# Mutating a minibinder against a YkgJ family cysteine cluster protein

The target was an archaeal YkgJ family cysteine cluster protein.

Target sequence: MINYYSSEDKIMKLVHPCRCNKCENPCKFGSGAFIKGEISKSAKLMGLKKKKFEKEYTEELTKFNTTLRRPKILREDDKPYGKCIFYEEDVGCKIHQAKPYECKVAMGCKSYGEELITWFDLKFFLNPEDKESLRQYKIYVESGGHVLDGAQLEHFKEKIKELDDYKDIKKSRHKDWDKILGLKDEDSK

Starting binder sequence: MSEKFLKAFKTLKDMLFEQGMYDAFEELKERLYESDPNDDEAAIKTLIEVGKKSFGKGFDILEVIK

Here is the predicted structure of the unmutated complex.
Amino acid sequence: MINYYSSEDKIMKLVHPCRCNKCENPCKFGSGAFIKGEISKSAKLMGLKKKKFEKEYTEELTKFNTTLRRPKILREDDKPYGKCIFYEEDVGCKIHQAKPYECKVAMGCKSYGEELITWFDLKFFLNPEDKESLRQYKIYVESGGHVLDGAQLEHFKEKIKELDDYKDIKKSRHKDWDKILGLKDEDSK
Amino acid sequence: MSEKFLKAFKTLKDMLFEQGMYDAFEELKERLYESDPNDDEAAIKTLIEVGKKSFGKGFDILEVIK
């Protein structure tokens, strides 16, 4: 159903705005990323100029060497997570009508919710033409990260082969530890 | 390995990946590989050390999983 090649139009037919507890709960621990053009719309909803909204209400997030902006999260002490700046208990998301695209596709109440989030990461964070993005993706997959059909490492085999000359990539394995940690043997064989 | 270790490891991995810190995860793996898989206390200490290196001196993965 949901795979690496799924279009945005197809994905948007599988989702709908939802304010239930399962869909709002992630807002207590983080925020979803904006995509191109969305920050202007959210700023307009708040009655702010884009640059002021961006500076005061968003922060950068880099995954797979791709940087997107997301609503700031309110971190307590030394925790790397926290409540989204737009989430208010008993109200929900203050920008629900213009929430980030990642938040629009995050359907916590659906059985396919994990696939939707994975699709967003692979579509908007992963860049197979960037060697560093692909290097980080290889680490993610080999460490048990969720993968969609069409995005298995074998589909990037030629570009992954080029990584051998890019950076010192260690192929460390430990039979006992890998079993304990639940790490997959992702050799191309 | 103890349930405490497994929960802490999975939680720390998820937090590193959510922040795009894939190199820190590889360092965690390499440190664990150098230790005895039967030494639960040493393994947990390694998780604590990597967590502090990644997220700051006041971070404690054991407090996160309570």

Nothing was measured in the lab; all structures and effects on binding are a model's predictions.

## F17Y

The first candidate, F17Y, came out far behind the starting design in the prediction. Phe17, in the binder's first helix, rested against the target's Tyr140 and Ser143. Tyrosine adds only a hydroxyl, yet the binder could no longer be placed reliably on the target. The site may have had no room or partner for a polar group. The starting design remained the running best.

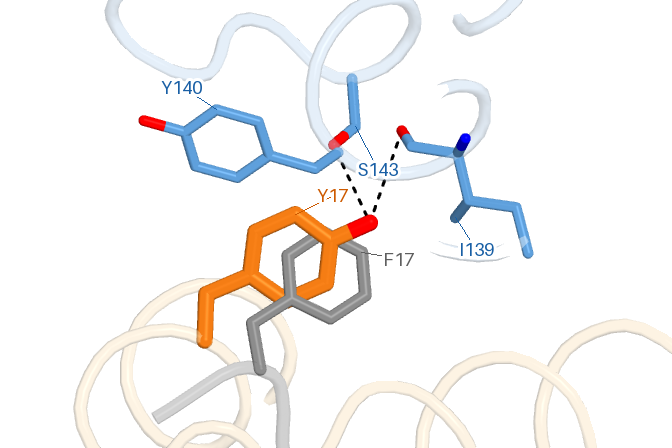
F17Y, with the old side chain in gray, the new one in orange, and the target's Ile139, Tyr140 and Ser143 in blue. Only one of the repeated predictions is pictured each time, with dashes for its possible hydrogen bonds; the text counts only contacts that most of the models share.

## D23S

D23S was predicted to impair binding severely. Asp23, in the binder's second helix, formed a salt bridge with the target's Arg135 while sitting near the target's negatively charged Glu132. Serine removes both the attraction and the repulsion, and it left the arrangement of the complex uncertain. The salt bridge was probably worth more than the neighboring like charge cost.

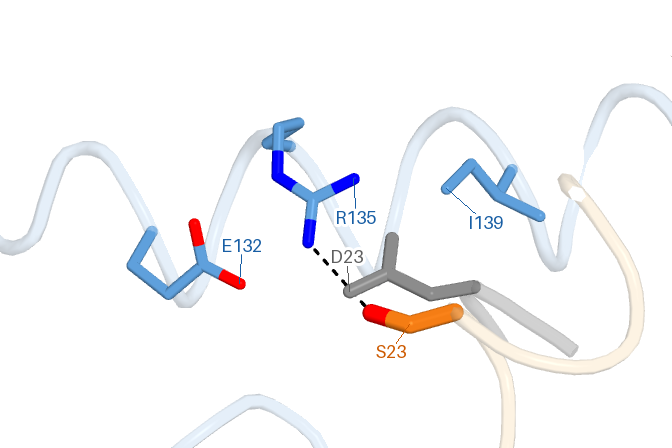
D23S beside the target's Glu132, Arg135 and Ile139.

## Y33L

With Y33L, the result was a large predicted loss. Tyr33, near the end of the binder's second helix, lay against the target's Ser172, Arg173, His174 and Trp177 and hydrogen-bonded to its Asp178. Leucine is hydrophobic but has neither the flat ring nor the hydroxyl. No dependable binding mode emerged, suggesting that a greasy side chain alone was not enough here.

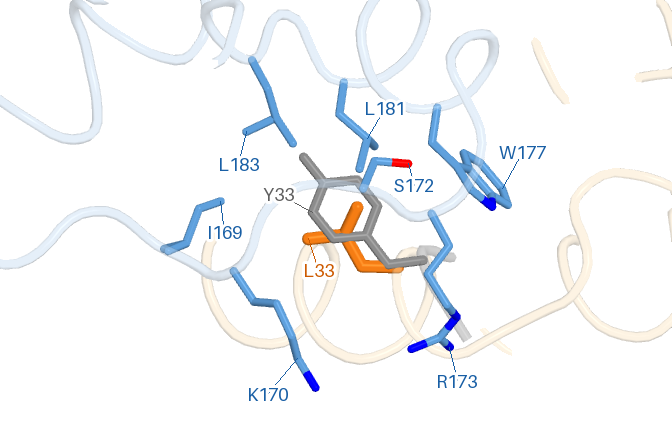
Y33L among target residues including Ser172, Arg173, Trp177 and Leu181.

## G20N

G20N was predicted to be strongly deleterious. Gly20 sat in the loop between the binder's first two helices and only grazed the target's Thr62, Lys63 and Gln136. Those faint contacts did not explain the loss, and the mutant gave no trustworthy complex to inspect. The turn may have needed backbone angles that favor glycine, or lacked space for a side chain.

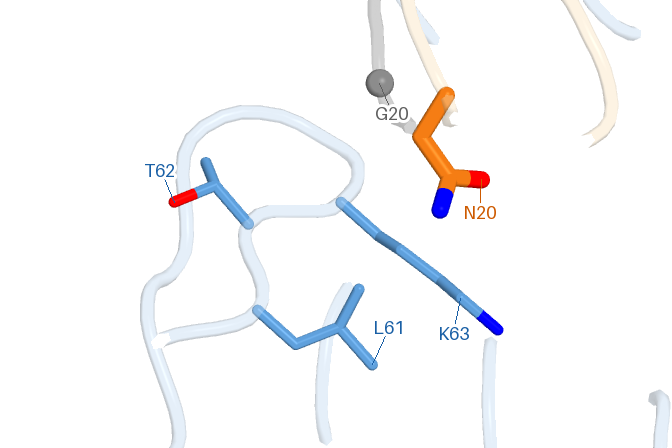
G20N near the target's Leu61, Thr62 and Lys63.

## Y33K

Y33K was expected to reduce affinity sharply. In principle, lysine could have replaced tyrosine's hydrogen bond to the target's Asp178 with a salt bridge, but the binder found no convincing position. A flexible, charged chain was probably a poor substitute for a ring lying along the target's Arg173, His174 and Trp177.

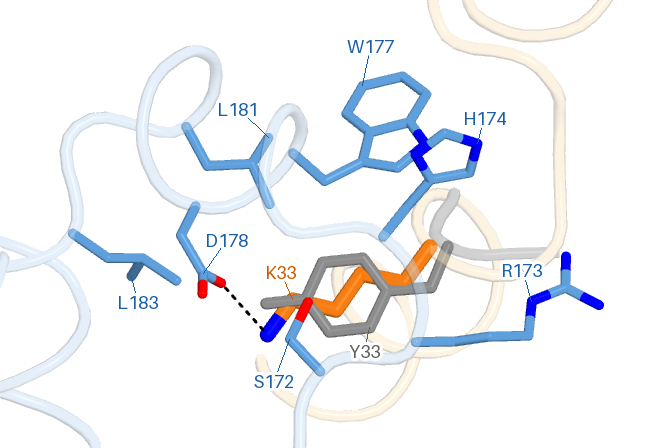
Y33K with the target's Ser172, Arg173, His174, Trp177 and Asp178.

## F17E

The prediction put F17E far behind the running best, still the starting design. Glutamate placed a negative charge where the binder's phenyl ring had met the target's Tyr140 and Ser143, and the docking became unreliable. Together with F17Y, this suggested that the position needed a nonpolar side chain, since burying a polar group without a partner is costly.

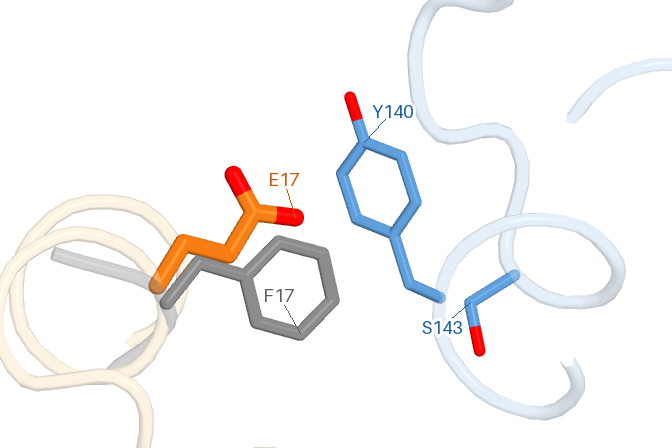
F17E opposite the target's Tyr140 and Ser143.

## F25K

A large predicted loss followed from F25K. Phe25, in the binder's second helix, leaned on the target's Ser143, whereas the lysine variant could not be positioned with any certainty. That modest contact hardly accounted for so large an effect. The ring may also have supported the binder's own hydrophobic core, a job that lysine does poorly.

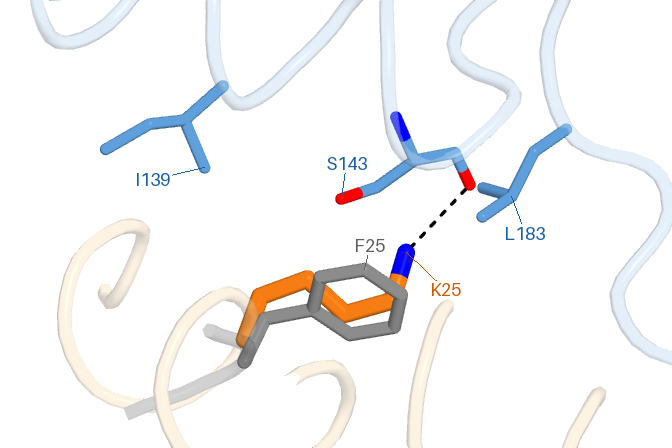
F25K near the target's Ile139, Ser143 and Leu183.

## Y33M

Y33M was predicted to impair binding greatly. Methionine can adapt to many hydrophobic surfaces, but it could not offer tyrosine's ring to the target's Trp177 or a hydroxyl to its Asp178. As with leucine and lysine, no reliable complex resulted, so length and flexibility apparently did not compensate. None of the mutations so far was carried forward.

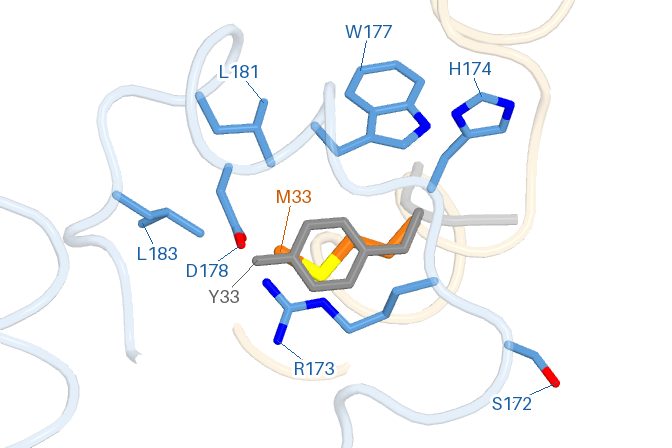
Y33M beside the target's Arg173, His174, Trp177 and Asp178.

## Y22F

Y22F came out ahead in the prediction and became the running best. Tyr22, early in the binder's second helix, nestled among the target's Phe64, Gln136, Ile139 and Tyr140, and phenylalanine kept the same partners. This largely hydrophobic patch seemed to want the ring without the cost of stripping water from a hydroxyl.

Contacts also shifted elsewhere. The binder's Gln19 traded its hydrogen bond to the backbone of the target's Pro80 for one to the target's Arg70, and the binder's Tyr33 settled against the target's Asp178.

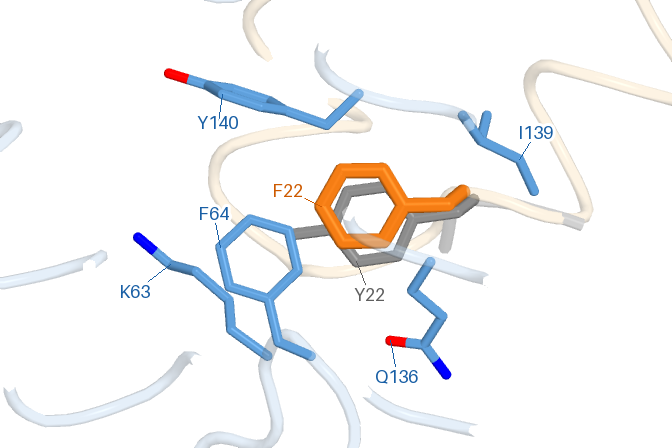
Y22F amid the target's Lys63, Phe64, Gln136, Ile139 and Tyr140.

## E18W/D23E/G58N

The combination E18W/D23E/G58N was predicted to be highly deleterious and was dropped. Tryptophan removed the salt bridge between Glu18, in the binder's first helix, and the target's Lys63. Glutamate at binder position 23 kept the charge that had paired with the target's Arg135, but on a longer chain. The binder's loop residue Gly58 had only brushed the target's Asp78. The lost salt bridge was a plausible cause, but with simultaneous changes and no credible complex, no single mutation could be blamed.

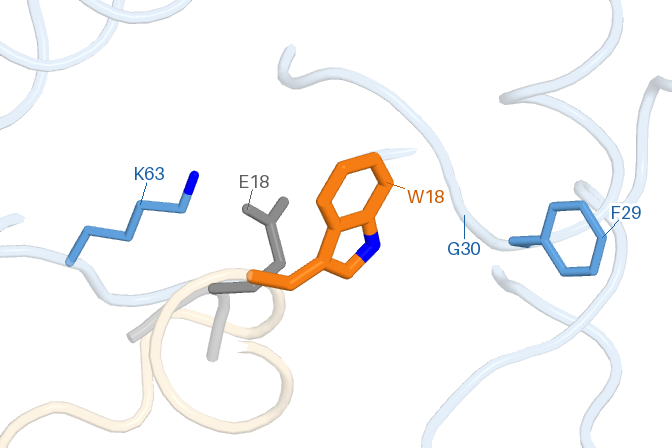
E18W near the target's Phe29, Gly30 and Lys63.

## Y33N

Y33N brought a large predicted loss against the running best. The binder's Tyr33 had covered the target's Ser172, Arg173, His174, Trp177 and Asp178, hydrogen-bonding to the last of these. Asparagine made only glancing contact with the target's Arg173, His174 and Trp177, and the hydrogen bond disappeared. Although it can donate hydrogen bonds, it was apparently too short to reach the acid or cover this surface.

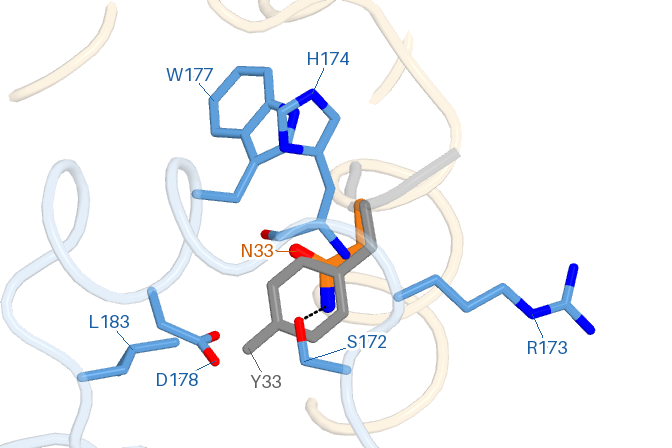
Y33N facing the target's Ser172, Arg173, His174, Trp177 and Asp178.

## F22S

Affinity was expected to fall steeply with F22S. Serine removed the ring that had filled the space among the target's Phe64, Gln136, Ile139 and Tyr140, and the binder no longer had a well-defined placement. Since tyrosine and phenylalanine both fitted there, a bulky ring probably served as an anchor. Phe22 stayed in the running best.

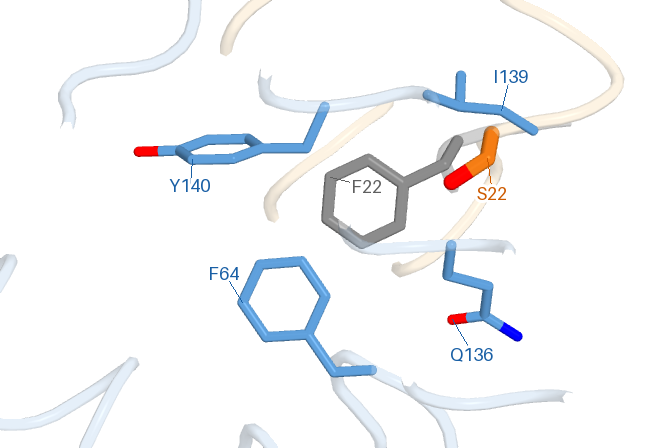
F22S with the target's Phe64, Gln136, Ile139 and Tyr140.

## A24N

A24N was predicted to improve binding, so the running best now carried Y22F/A24N. Neither alanine nor asparagine at this position in the binder's second helix made a lasting contact with the target, so the contacts did not explain the gain. An indirect effect on the binder's own structure was possible.

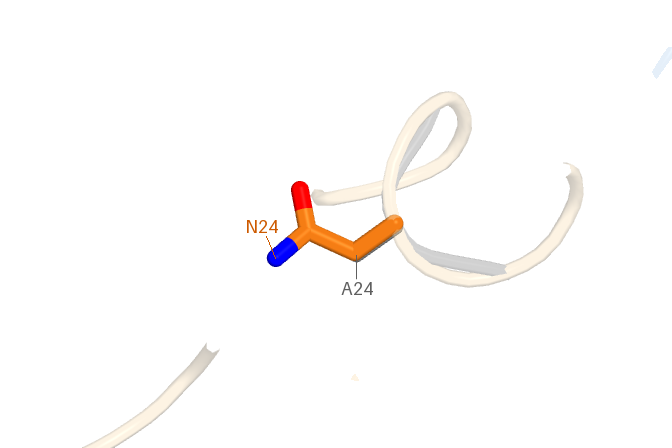
A24N on the binder, with no target residue near enough to show.

## E30Y/Y33S/G58N

E30Y/Y33S/G58N came out behind in the prediction and was not kept. In the binder's second helix, Glu30 had been only lightly touching the target's Ser172, while Tyr30 lay against the target's Lys170. The binder's Ser33 met the target's Ser172 and hydrogen-bonded to the backbone of its Arg173, but gave up tyrosine's broad packing and its bond to the target's Asp178.

In the binder's loop, Asn58 gained a hydrogen bond to the target's Asp78. The binder's Phe25 and Pro37 also picked up contacts with the target's Leu183 and Ile180, respectively. The predicted loss was milder than for the single mutations of Tyr33, so the new contacts may have partly compensated, though their contributions could not be separated.

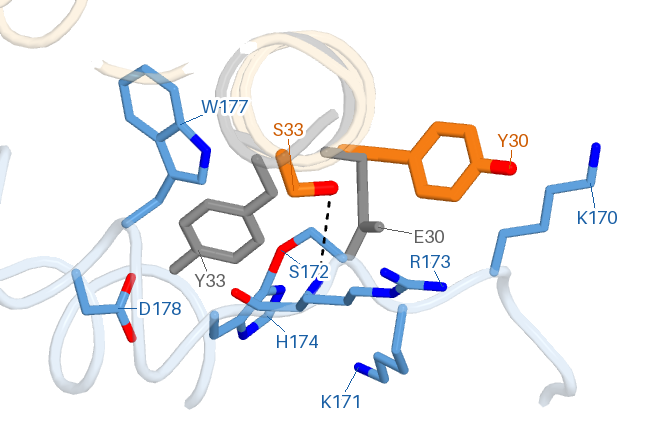
Y33S and E30Y along target residues including Lys170, Ser172, Arg173 and Asp178.

## M15F/F22Y/G58D

M15F/F22Y/G58D gave a predicted gain. In the binder's first helix, Phe15 took over methionine's place against the target's Pro80 and Tyr81, the kind of surface that often suits an aromatic ring. The restored Tyr22 kept its main partners but lacked a contact with the target's Lys63 that Phe22 had made in the running best.

Where the binder's Gly58 had made little contact, Asp58 lay against the target's Asp77 and Asp78 and hydrogen-bonded through its backbone to the latter, despite their like charges. The backbone of the binder's Lys57 also bonded to that aspartate, and the binder's Gln19 rested on the target's Pro80 and regained the hydrogen bond to its backbone. A closer fit to this target loop may have driven the gain, but no mutation could be credited alone. The running best now differed from the start by M15F/A24N/G58D.

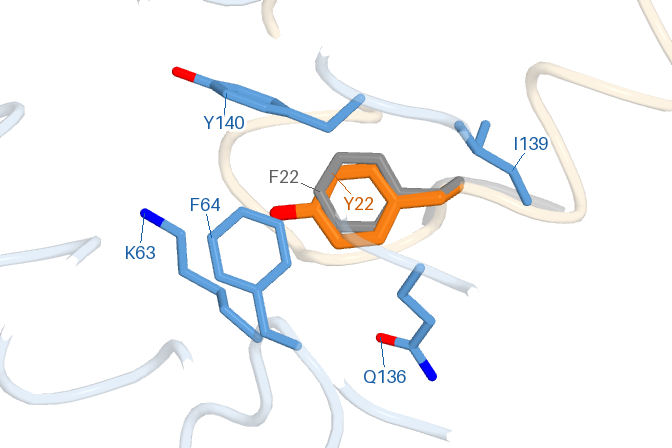
F22Y beside the target's Lys63, Phe64, Gln136, Ile139 and Tyr140.

## D58I

D58I was expected to reduce affinity greatly, and the binder kept Asp58. Isoleucine removed the charge repulsion and still touched the target's Asp78, but lost the backbone hydrogen bond to it and the contact with the target's Asp77. Backbone hydrogen bonds from the binder's Lys57 and Phe59, to the target's Asp78 and Asp77 respectively, vanished too, as did the packing of the binder's Gln19 against the target's Pro80.

Loop shape was a likely explanation. Glycine, asparagine and aspartate all tolerate turn conformations that are difficult for a beta-branched residue such as isoleucine.

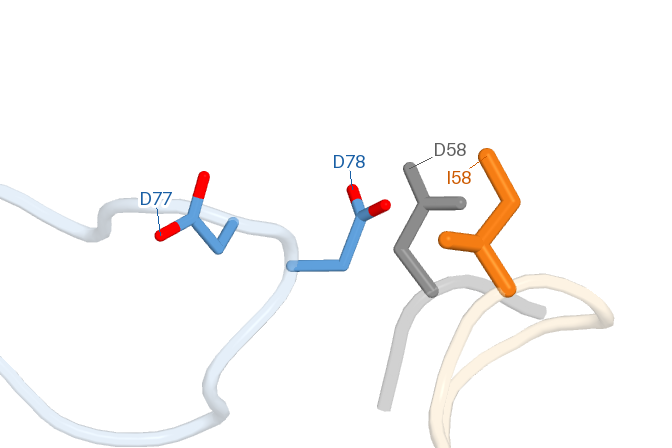
D58I next to the target's Asp77 and Asp78.

## Y22F on the M15F/A24N/G58D background

In this background, Y22F was predicted to be beneficial and was carried forward. Both rings sat against the target's Phe64, Gln136, Ile139 and Tyr140, so the partners were unchanged. Seeing the same preference in two backgrounds strengthened the inference that the hydroxyl was a burden. It also suggested that M15F/F22Y/G58D had come out ahead in the prediction despite its tyrosine.

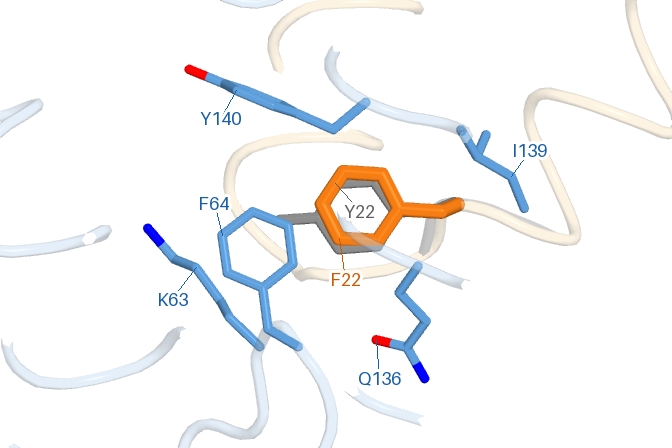
Y22F surrounded by the target's Lys63, Phe64, Gln136, Ile139 and Tyr140.

## The design with M15F/Y22F/A24N/G58D

The best design overall carried M15F/Y22F/A24N/G58D. It came out far ahead of the start in the prediction, and its interface was modelled with confidence.

Final binder sequence: MSEKFLKAFKTLKDFLFEQGMFDNFEELKERLYESDPNDDEAAIKTLIEVGKKSFGKDFDILEVIK

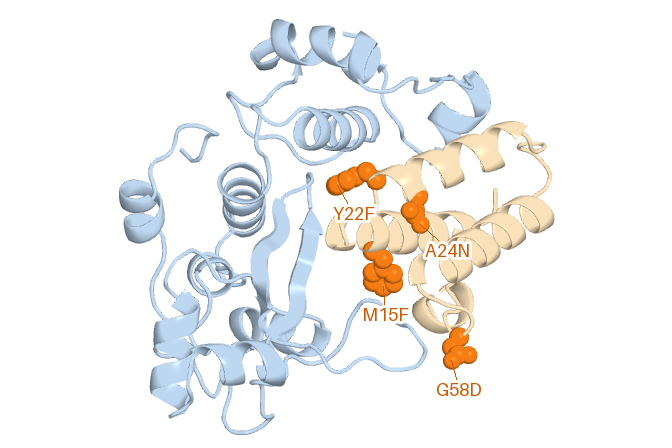
The whole final complex, with the target in pale blue, the binder in pale orange and the side chains that differ from the start as orange spheres.

## What this target wants from a binder

The predictions favored aromatic anchors. Binder position 22 did best with phenylalanine against the target's Phe64, Gln136, Ile139 and Tyr140, and the binder's Phe17 and Phe25 were preferred beside the target's Ser143. Binder position 33 favored tyrosine over every replacement tried, with its ring along the target's Ser172 to His174 and Trp177 and a hydrogen bond to the target's Asp178.

Around these anchors, the predictions favored the binder's Asp23 opposite the target's Arg135, glycine at binder position 20, and a turn-compatible residue such as aspartate at position 58, where the binder's backbone bonded to the target's Asp77 and Asp78. The binder's Phe15 was favored only as part of a combination, and its Asn24 for no visible reason.

The changes to avoid, by these predictions, were polar or charged groups at binder positions 17, 22 and 25, loss of the ring at 33, loss of the acid at 23, and a branched hydrophobic residue at 58. Removing a nearby like charge was no help when a salt bridge or backbone hydrogen bonds were lost along with it.